# Design review: a nanobody against MipZ

The target is the division plane positioning ATPase MipZ from Enterobacteriaceae.

Target sequence: MAILAVGNGKGGVGKTTTSFNIVCELKPQRVIDIDISGGISICNNFRDDGKKLPITIPQTTEELIELLKTGDEPDSLVIVDCGGFDSQFTRIALAAADLIIAPTNETFFDLVGAREFNQTLQEISQQVGREIYGHMFFCKVPASKKHYPNMQDMVEHSTNLKLLESRVSALNEHHINQFRGLGVTELPATAYSRAGKEIRALCAEIKSLLQHQ

Starting nanobody, numbered sequentially: QVQLVESGGGLVQPGGSLRLSCAASGFKKFNYVMNWVRQPPGKGLEWVSGITVNGDTTTYADSVEGRFTIIRDNDKKMVYLQMTSLKTEDTAVYYCAKDLYGLAVRTGDVKYLDSEGQGTQVTVSS

This is the structural model for those sequences.
Amino acid sequence: MAILAVGNGKGGVGKTTTSFNIVCELKPQRVIDIDISGGISICNNFRDDGKKLPITIPQTTEELIELLKTGDEPDSLVIVDCGGFDSQFTRIALAAADLIIAPTNETFFDLVGAREFNQTLQEISQQVGREIYGHMFFCKVPASKKHYPNMQDMVEHSTNLKLLESRVSALNEHHINQFRGLGVTELPATAYSRAGKEIRALCAEIKSLLQHQ
Amino acid sequence: QVQLVESGGGLVQPGGSLRLSCAASGFKKFNYVMNWVRQPPGKGLEWVSGITVNGDTTTYADSVEGRFTIIRDNDKKMVYLQMTSLKTEDTAVYYCAKDLYGLAVRTGDVKYLDSEGQGTQVTVSS
Repeated sequence: MAILAVGNGKGGVGKTTTSFNIVCELKPQRVIDIDISGGISICNNFRDDGKKLPITIPQTTEELIELLKTGDEPDSLVIVDCGGFDSQFTRIALAAADLIIAPTNETFFDLVGAREFNQTLQEISQQVGREIYGHMFFCKVPASKKHYPNMQDMVEHSTNLKLLESRVSALNEHHINQFRGLGVTELPATAYSRAGKEIRALCAEIKSLLQHQ
Repeated sequence: QVQLVESGGGLVQPGGSLRLSCAASGFKKFNYVMNWVRQPPGKGLEWVSGITVNGDTTTYADSVEGRFTIIRDNDKKMVYLQMTSLKTEDTAVYYCAKDLYGLAVRTGDVKYLDSEGQGTQVTVSS
């Protein structure tokens, strides 16, 4: 049983598309949508009625807390899709999470966002009296580029950030099934593409980190 | 199965002392902020005390500050509430509760708590 929080970076890093693909691959018992855009809930509306994902938008902190309690049950998974703004809902999710991941790219505003995220994680860590880490991963990046020294250096020198090995490339297959309400791994045509392999690799890394918590 | 089991309650005279215990089991890691709350007869829950995961910060409701001490032992997965100078208004069922966000330990608001325990009765009476 585990709570995964997907944090938001600054800029258009593809969080909604990636969060939806993760949810479709991991098939959690509950998804909590606290992103003000509501993007993963919108994608879910296009799914067939018998195949809806268990996505809920809490209206109050009390509702959010009740939804998070399902993460305490054996073998359960709860995924929280967090907004890009530092809000009380997001801070509650980050503090409750067993693992926090966040997409990033290499722009100046991604570096600013990572610094701010590290600061937020430090504040929450002090609030609860334990270290809370954010696990960044490159998202919407060119498939051929391997090295991002500025962001890698930022994460290395941050007290509460880590970097995942998995990456999500800027590939059309990541979002082409959204009009059908489906993730990249849910249809054969995209599941065995590079995009499908990237999402399965990311989800395998996520599962591995949750098991070692 | 995650469980919190409170114990150590009883009948005591005003001015007396008791030590409440909360045993946690079924946790892979005991890494939660912990709080004591109480329910006086015929009333709702009220927050009593909280302690951060590493124990560095402890907080108390005004009504108990200076009389109660919260303590934790993470190796034994235990939380304690040492109560002294007990008053009749301390009569209540006492519960330990998880504080998922460290908000109850900072604010005293019980709405942030995730309680699993059965409670232990404390009765302060002449």

All structures and binding effects here are computed rather than measured, and may be mistaken.

## The target's Q126 to R130 stretch

The first candidate makes the swap R106Q. Binder R106 lies against target Q127, near the end of a helix, and hydrogen-bonds to the Q126 backbone. The swap renders the binder neither more nor less potent in prediction, so the starting design remains the baseline. Glutamine only grazes Q127, and binder K98 loses its salt bridge to target D72, suggesting that neither this bridge nor the arginine is essential.

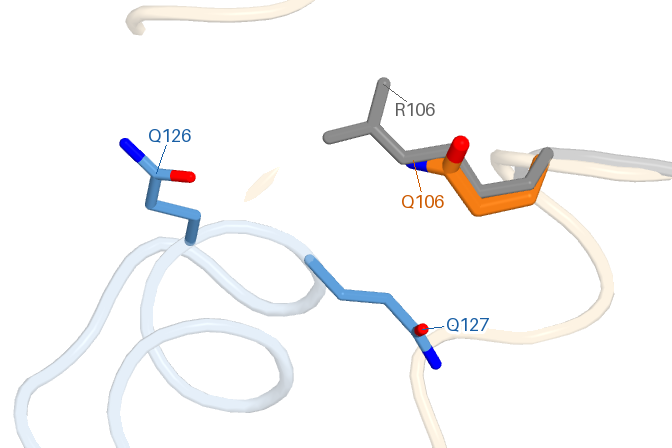
R106Q beside target Q126 and Q127, with the old side chain gray, the new one orange and target residues blue. Here and below, any dashes link polar atoms that lie close in one sampled model; the text follows the consensus of the predictions, so the two can differ.

The next candidate combines Y32R, N54L and Y101L. Binder Y32 skims target D72, N54 hydrogen-bonds to target G129, and Y101 covers the target's hydrophobic I65, L68, I92 and A96. Once these swaps are made, the predicted interaction is undermined. R32 forms a salt bridge with D72 but sits near the target's positive R130, L54 drops the G129 bonds, and L101 reaches only I92 of that patch. These costs plausibly outweigh the new bridge.

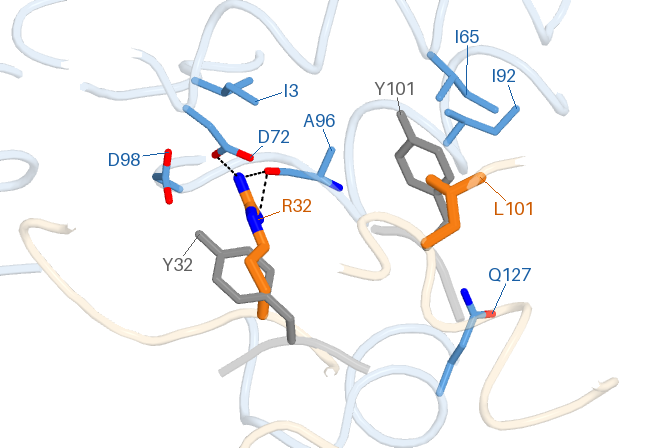
Y101L and Y32R with target I65, D72, I92, A96 and Q127.

K29R, V53L and L103F change binder residues that rest on target Q213, R130 and I92, respectively. The binder bearing them is predicted to underperform the baseline by a wide margin. It cannot be placed reliably on the target, so contacts offer no explanation and no single swap can be blamed.

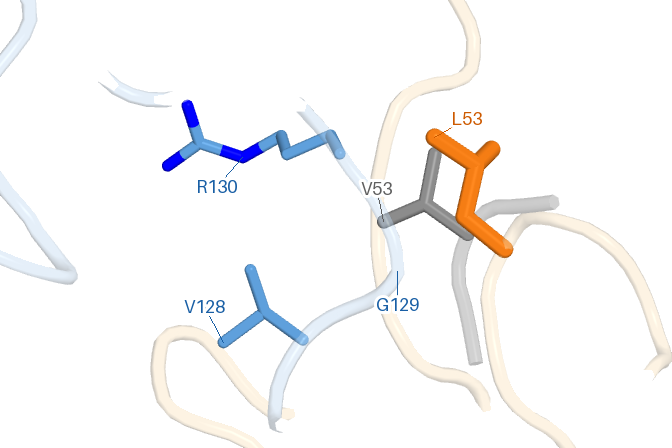
V53L near target V128, G129 and R130.

N54Y alone replaces an asparagine that hydrogen-bonds to the target's G129 backbone through both its side chain and its main chain. The modelled interaction suffers badly, and no dependable pose emerges. A small polar amide probably suits this loop backbone in a way that a bulky ring cannot.

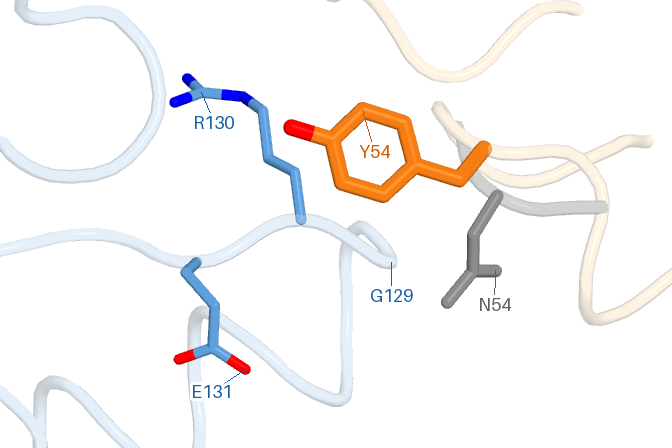
N54Y near target G129, R130 and E131.

K29L, V53Q and N54L alter the binder's contacts with target Q213 and the V128 to R130 segment. On a quick pass, they seem to hurt predicted binding severely. The binding mode is unresolved, though removal of the N54 amide is again a suspect.

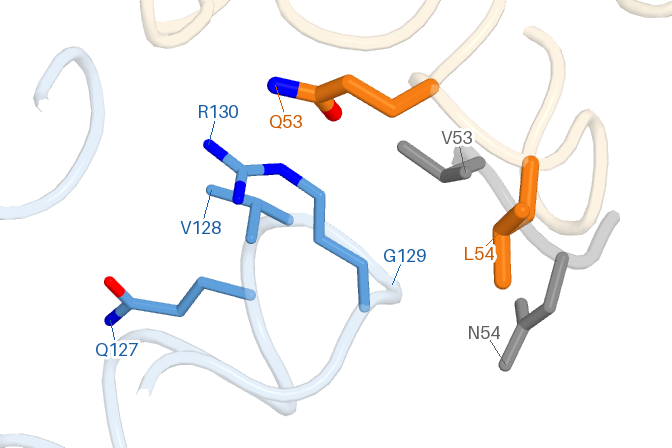
V53Q and N54L along target Q127 to R130.

V53Y enlarges a binder residue that pairs backbones with target V128 and leans on R130. The swap leaves the binder about as potent as the baseline in prediction and is not carried forward. Tyrosine keeps both interactions, so there appears to be room for a ring but little reward.

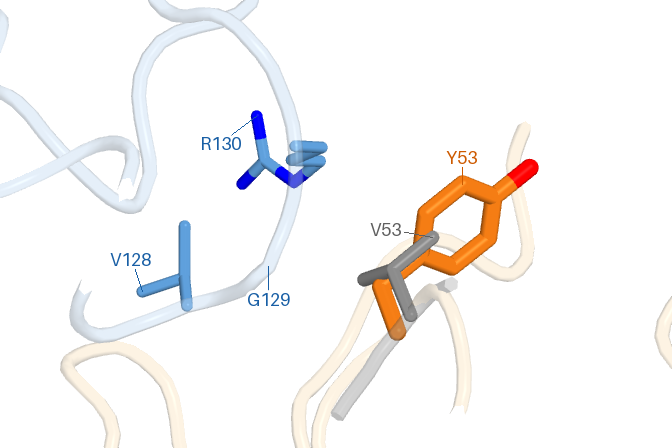
V53Y beside target V128, G129 and R130.

V53E puts an acid in place of the same valine against target R130. Once it is made, the computed interaction is sharply undermined, with no trustworthy pose to inspect. Despite the nearby positive charge, stripping water from a carboxylate beside the paired backbones may cost more than a salt bridge could repay.

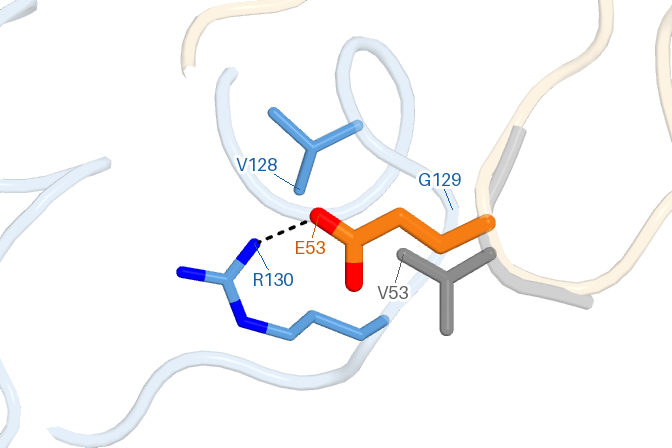
V53E near target V128, G129 and R130.

R106Y returns to the binder arginine that touches target Q127 and bonds to the Q126 backbone. The binder bearing it outperforms the baseline in prediction and takes its place. Tyrosine both lies against Q127 and hydrogen-bonds to that residue's backbone. Its rigid ring likely covers the helix end better than a flexible arginine or glutamine.

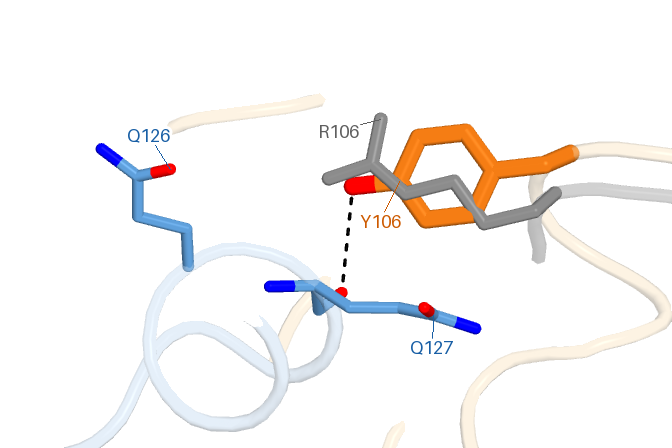
R106Y beside target Q126 and Q127.

## The hydrophobic patch and its flanks

L100P replaces a binder leucine that rests on target I65, just before Y101 in the long binding loop. The predicted interaction benefits greatly, and this candidate becomes the baseline. Proline itself only brushes target A95 and A96, but its neighbours shift. Relative to the preceding model, binder Y101 trades packing on target R91, I124 and Q127 for I65 and A96, and binder L103 settles on I92. Proline restricts the backbone, so the gain may come from holding the loop in a favorable shape.

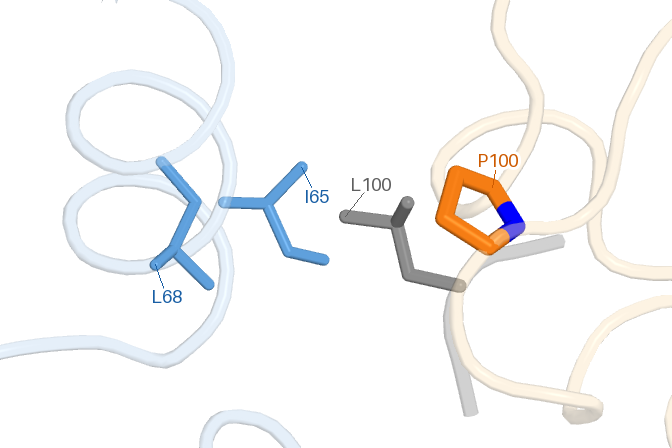
L100P with target I65 and L68.

K28R, V105M and D114Q come together. In the baseline, binder K28 bonds to the target's Q211 backbone, V105 has no lasting contact, and D114 sits near the like-charged target D72. At first pass, the set seems to help predicted binding, and all three swaps join the baseline. R28 lies on target D98 and bonds to the L210 and Q213 backbones, while M105 stays unengaged. Q114 fits against target I65 and K69 and bonds to the I65 backbone. Elsewhere, binder V2 meets D72, and Y101 leaves I65 and A96 to hydrogen-bond with target R91. New bonds and reduced repulsion could both contribute.

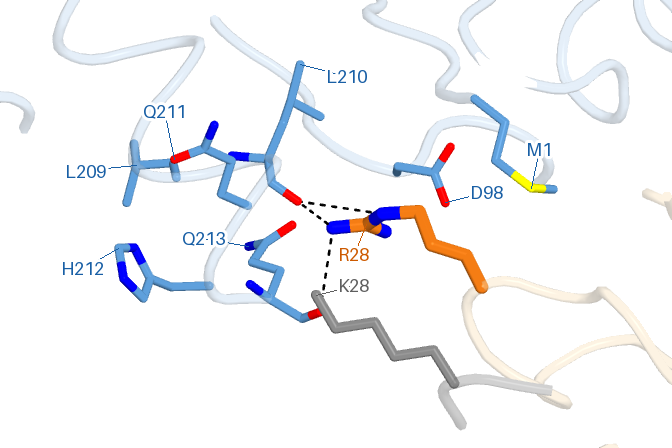
K28R with target D98, L210, Q211 and Q213.

## The helix end at target Q127

Y106A removes the binder ring that covers target Q127 and bonds to its backbone. The swap renders the binder less potent in prediction. Alanine scarcely reaches Q127 and loses the hydrogen bond, supporting the idea that the tyrosine side chain contributes directly.

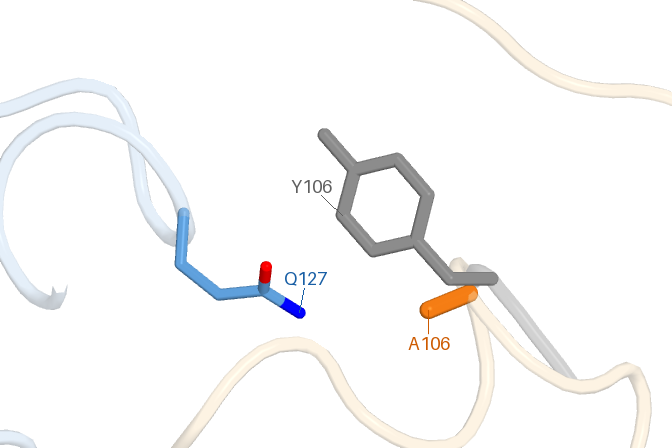
Y106A beside target Q127.

Y106P substitutes proline for that same tyrosine on target Q127. Once it is made, the modelled interaction is heavily undermined. P106 holds no stable contact, and the hydrogen bonds from binder R28 to target L210 and from binder Y101 to target R91 disappear. Beyond removing the ring, proline probably distorts the loop here, in contrast to its apparent role at position 100.

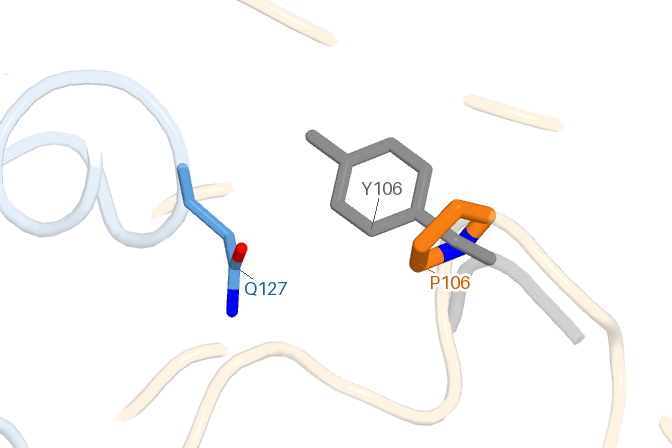
Y106P beside target Q127.

## The T61 to D72 helix and the G129 loop

K98V, Y112F and S115T change the binder's salt bridge partner for target D72, its ring on T61 and I65, and a serine just within reach of K69. The binder bearing them is expected to underperform the baseline. F112 keeps the packing, but V98 and T115 make no persistent contact, and binder Y101 loses R91. The missing bridge may matter, although it vanishes without penalty in the R106Q candidate, so the cause stays uncertain.

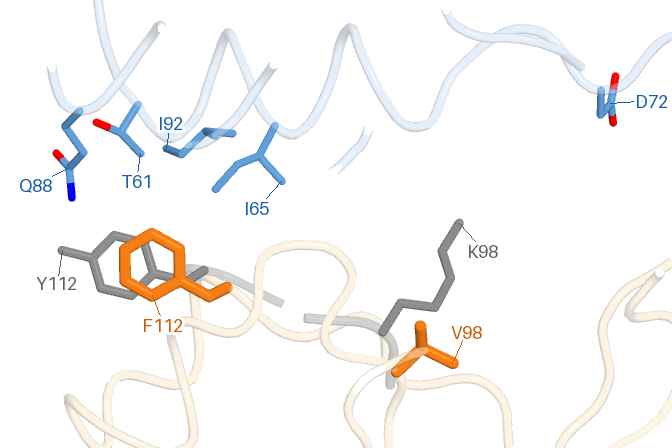
Y112F and K98V with target T61, I65 and D72.

N31E, N54T and S115Q replace binder residues that meet target R130, G129 and, faintly, K69. The predicted interaction suffers greatly. E31 gains a salt bridge to R130 but lacks the former backbone hydrogen bond, T54 all but lets go of G129, and Q115 remains marginal. An added charge pair apparently cannot make up for the hydrogen bonds along this loop.

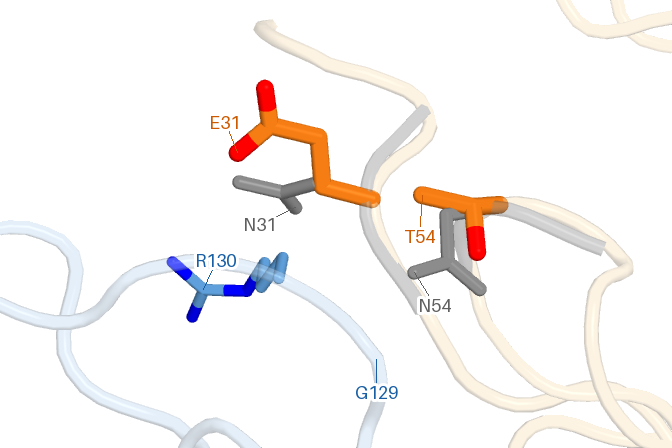
N31E and N54T beside target G129 and R130.

Q114D restores the starting aspartate where the binder's glutamine touches target I65 and K69 and bonds to the I65 backbone. A quick look suggests that it hurts predicted binding. Aspartate forms a salt bridge with K69 but gives up I65, and binder Y101 moves off R91. This single swap indicates that glutamine matters in its own right, probably because it is longer and can donate a hydrogen bond.

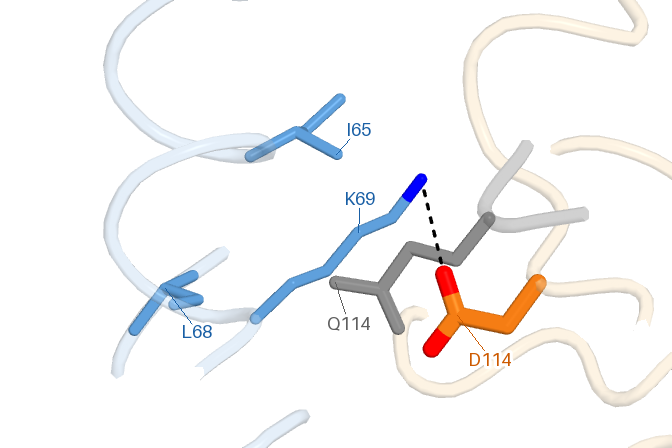
Q114D with target I65, L68 and K69.

## The surface around target I92 and V128

The next candidate carries R28Y, K29F and Y101E. Binder R28 and K29 hold the target's C-terminal end, while Y101 nestles among target R91, I92, A95, I124 and Q127. The swaps render the binder far less potent in prediction, and its placement is uncertain. A charge in the largely hydrophobic Y101 site is a likely liability, but the other swaps may share the blame.

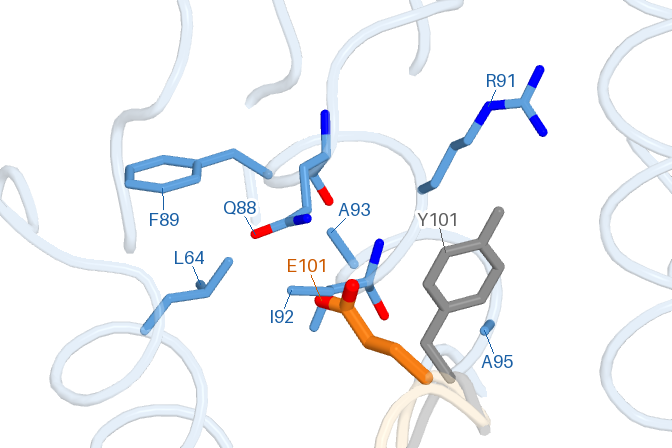
Y101E, with the variant laid onto the earlier design's pose, near target Q88, R91, I92 and A95.

T52L, K111H and Y112Q alter binder contacts with target V128, E62, and the T61 and I65 pair, respectively. Once they are made, the computed interaction is much weakened. L52 adds contact with target G129, H111 nearly loses E62, and Q112 bonds to T61 while still touching I65. Binder L103 also leaves I92, and Y106 loses its bond to Q127, so a wider disturbance of the long loop may be responsible.

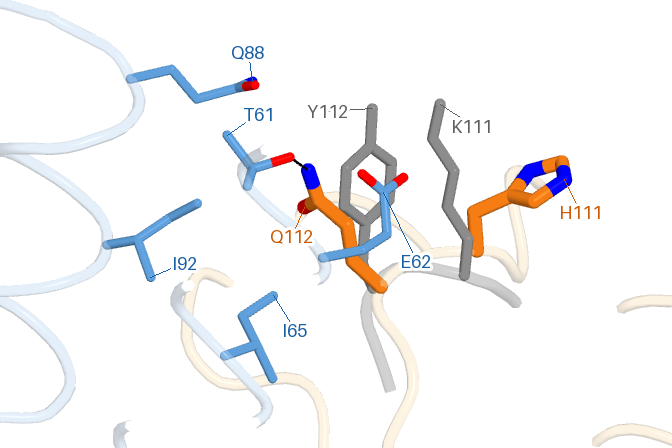
Y112Q and K111H with target T61, E62 and I65.

V33M lengthens a binder side chain that sits against target V128. The binder bearing it falls short of the baseline in prediction. Methionine still touches V128, but binder Y101 loses its hydrogen bond to R91. The extra bulk may nudge the neighbouring loop, though the local contact does not explain the result.

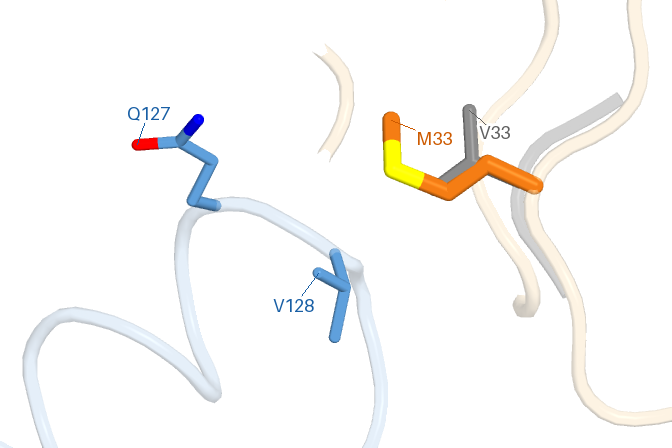
V33M beside target Q127 and V128.

## The whole interface

The best design overall carries K28R, L100P, V105M, R106Y and D114Q. It is predicted to bind far better than the starting nanobody, with a confidently modelled interface.

Final sequence: QVQLVESGGGLVQPGGSLRLSCAASGFRKFNYVMNWVRQPPGKGLEWVSGITVNGDTTTYADSVEGRFTIIRDNDKKMVYLQMTSLKTEDTAVYYCAKDPYGLAMYTGDVKYLQSEGQGTQVTVSS

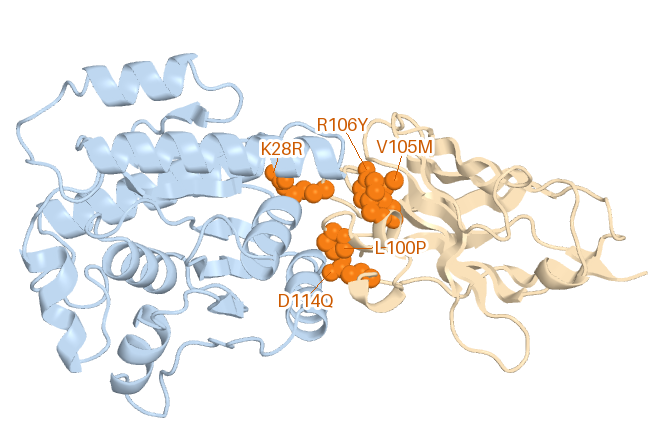
The final complex, with the target pale blue, the binder pale orange and side chains that differ from the start as orange spheres.

The predictions favor a binder that presents tyrosine at 101 to the target's R91, I92 and A95 surface, with proline at 100 to shape the loop and leucine at 103 alongside. They also favor tyrosine at 106 on target Q127 and glutamine at 114 on target I65, each combining packing with a hydrogen bond to the target's backbone. Binder R28 at the target's C-terminus and an aromatic ring at 112 look useful, though both are tested only in combination.

Along target V128 to R130, the predictions favor keeping the binder's asparagine at 54, a compact valine at 33, valine or tyrosine at 53, and the backbone bond from N31. They argue against an acid at 53 or 114, alanine or proline at 106, and giving up close packing or hydrogen bonds for a new salt bridge.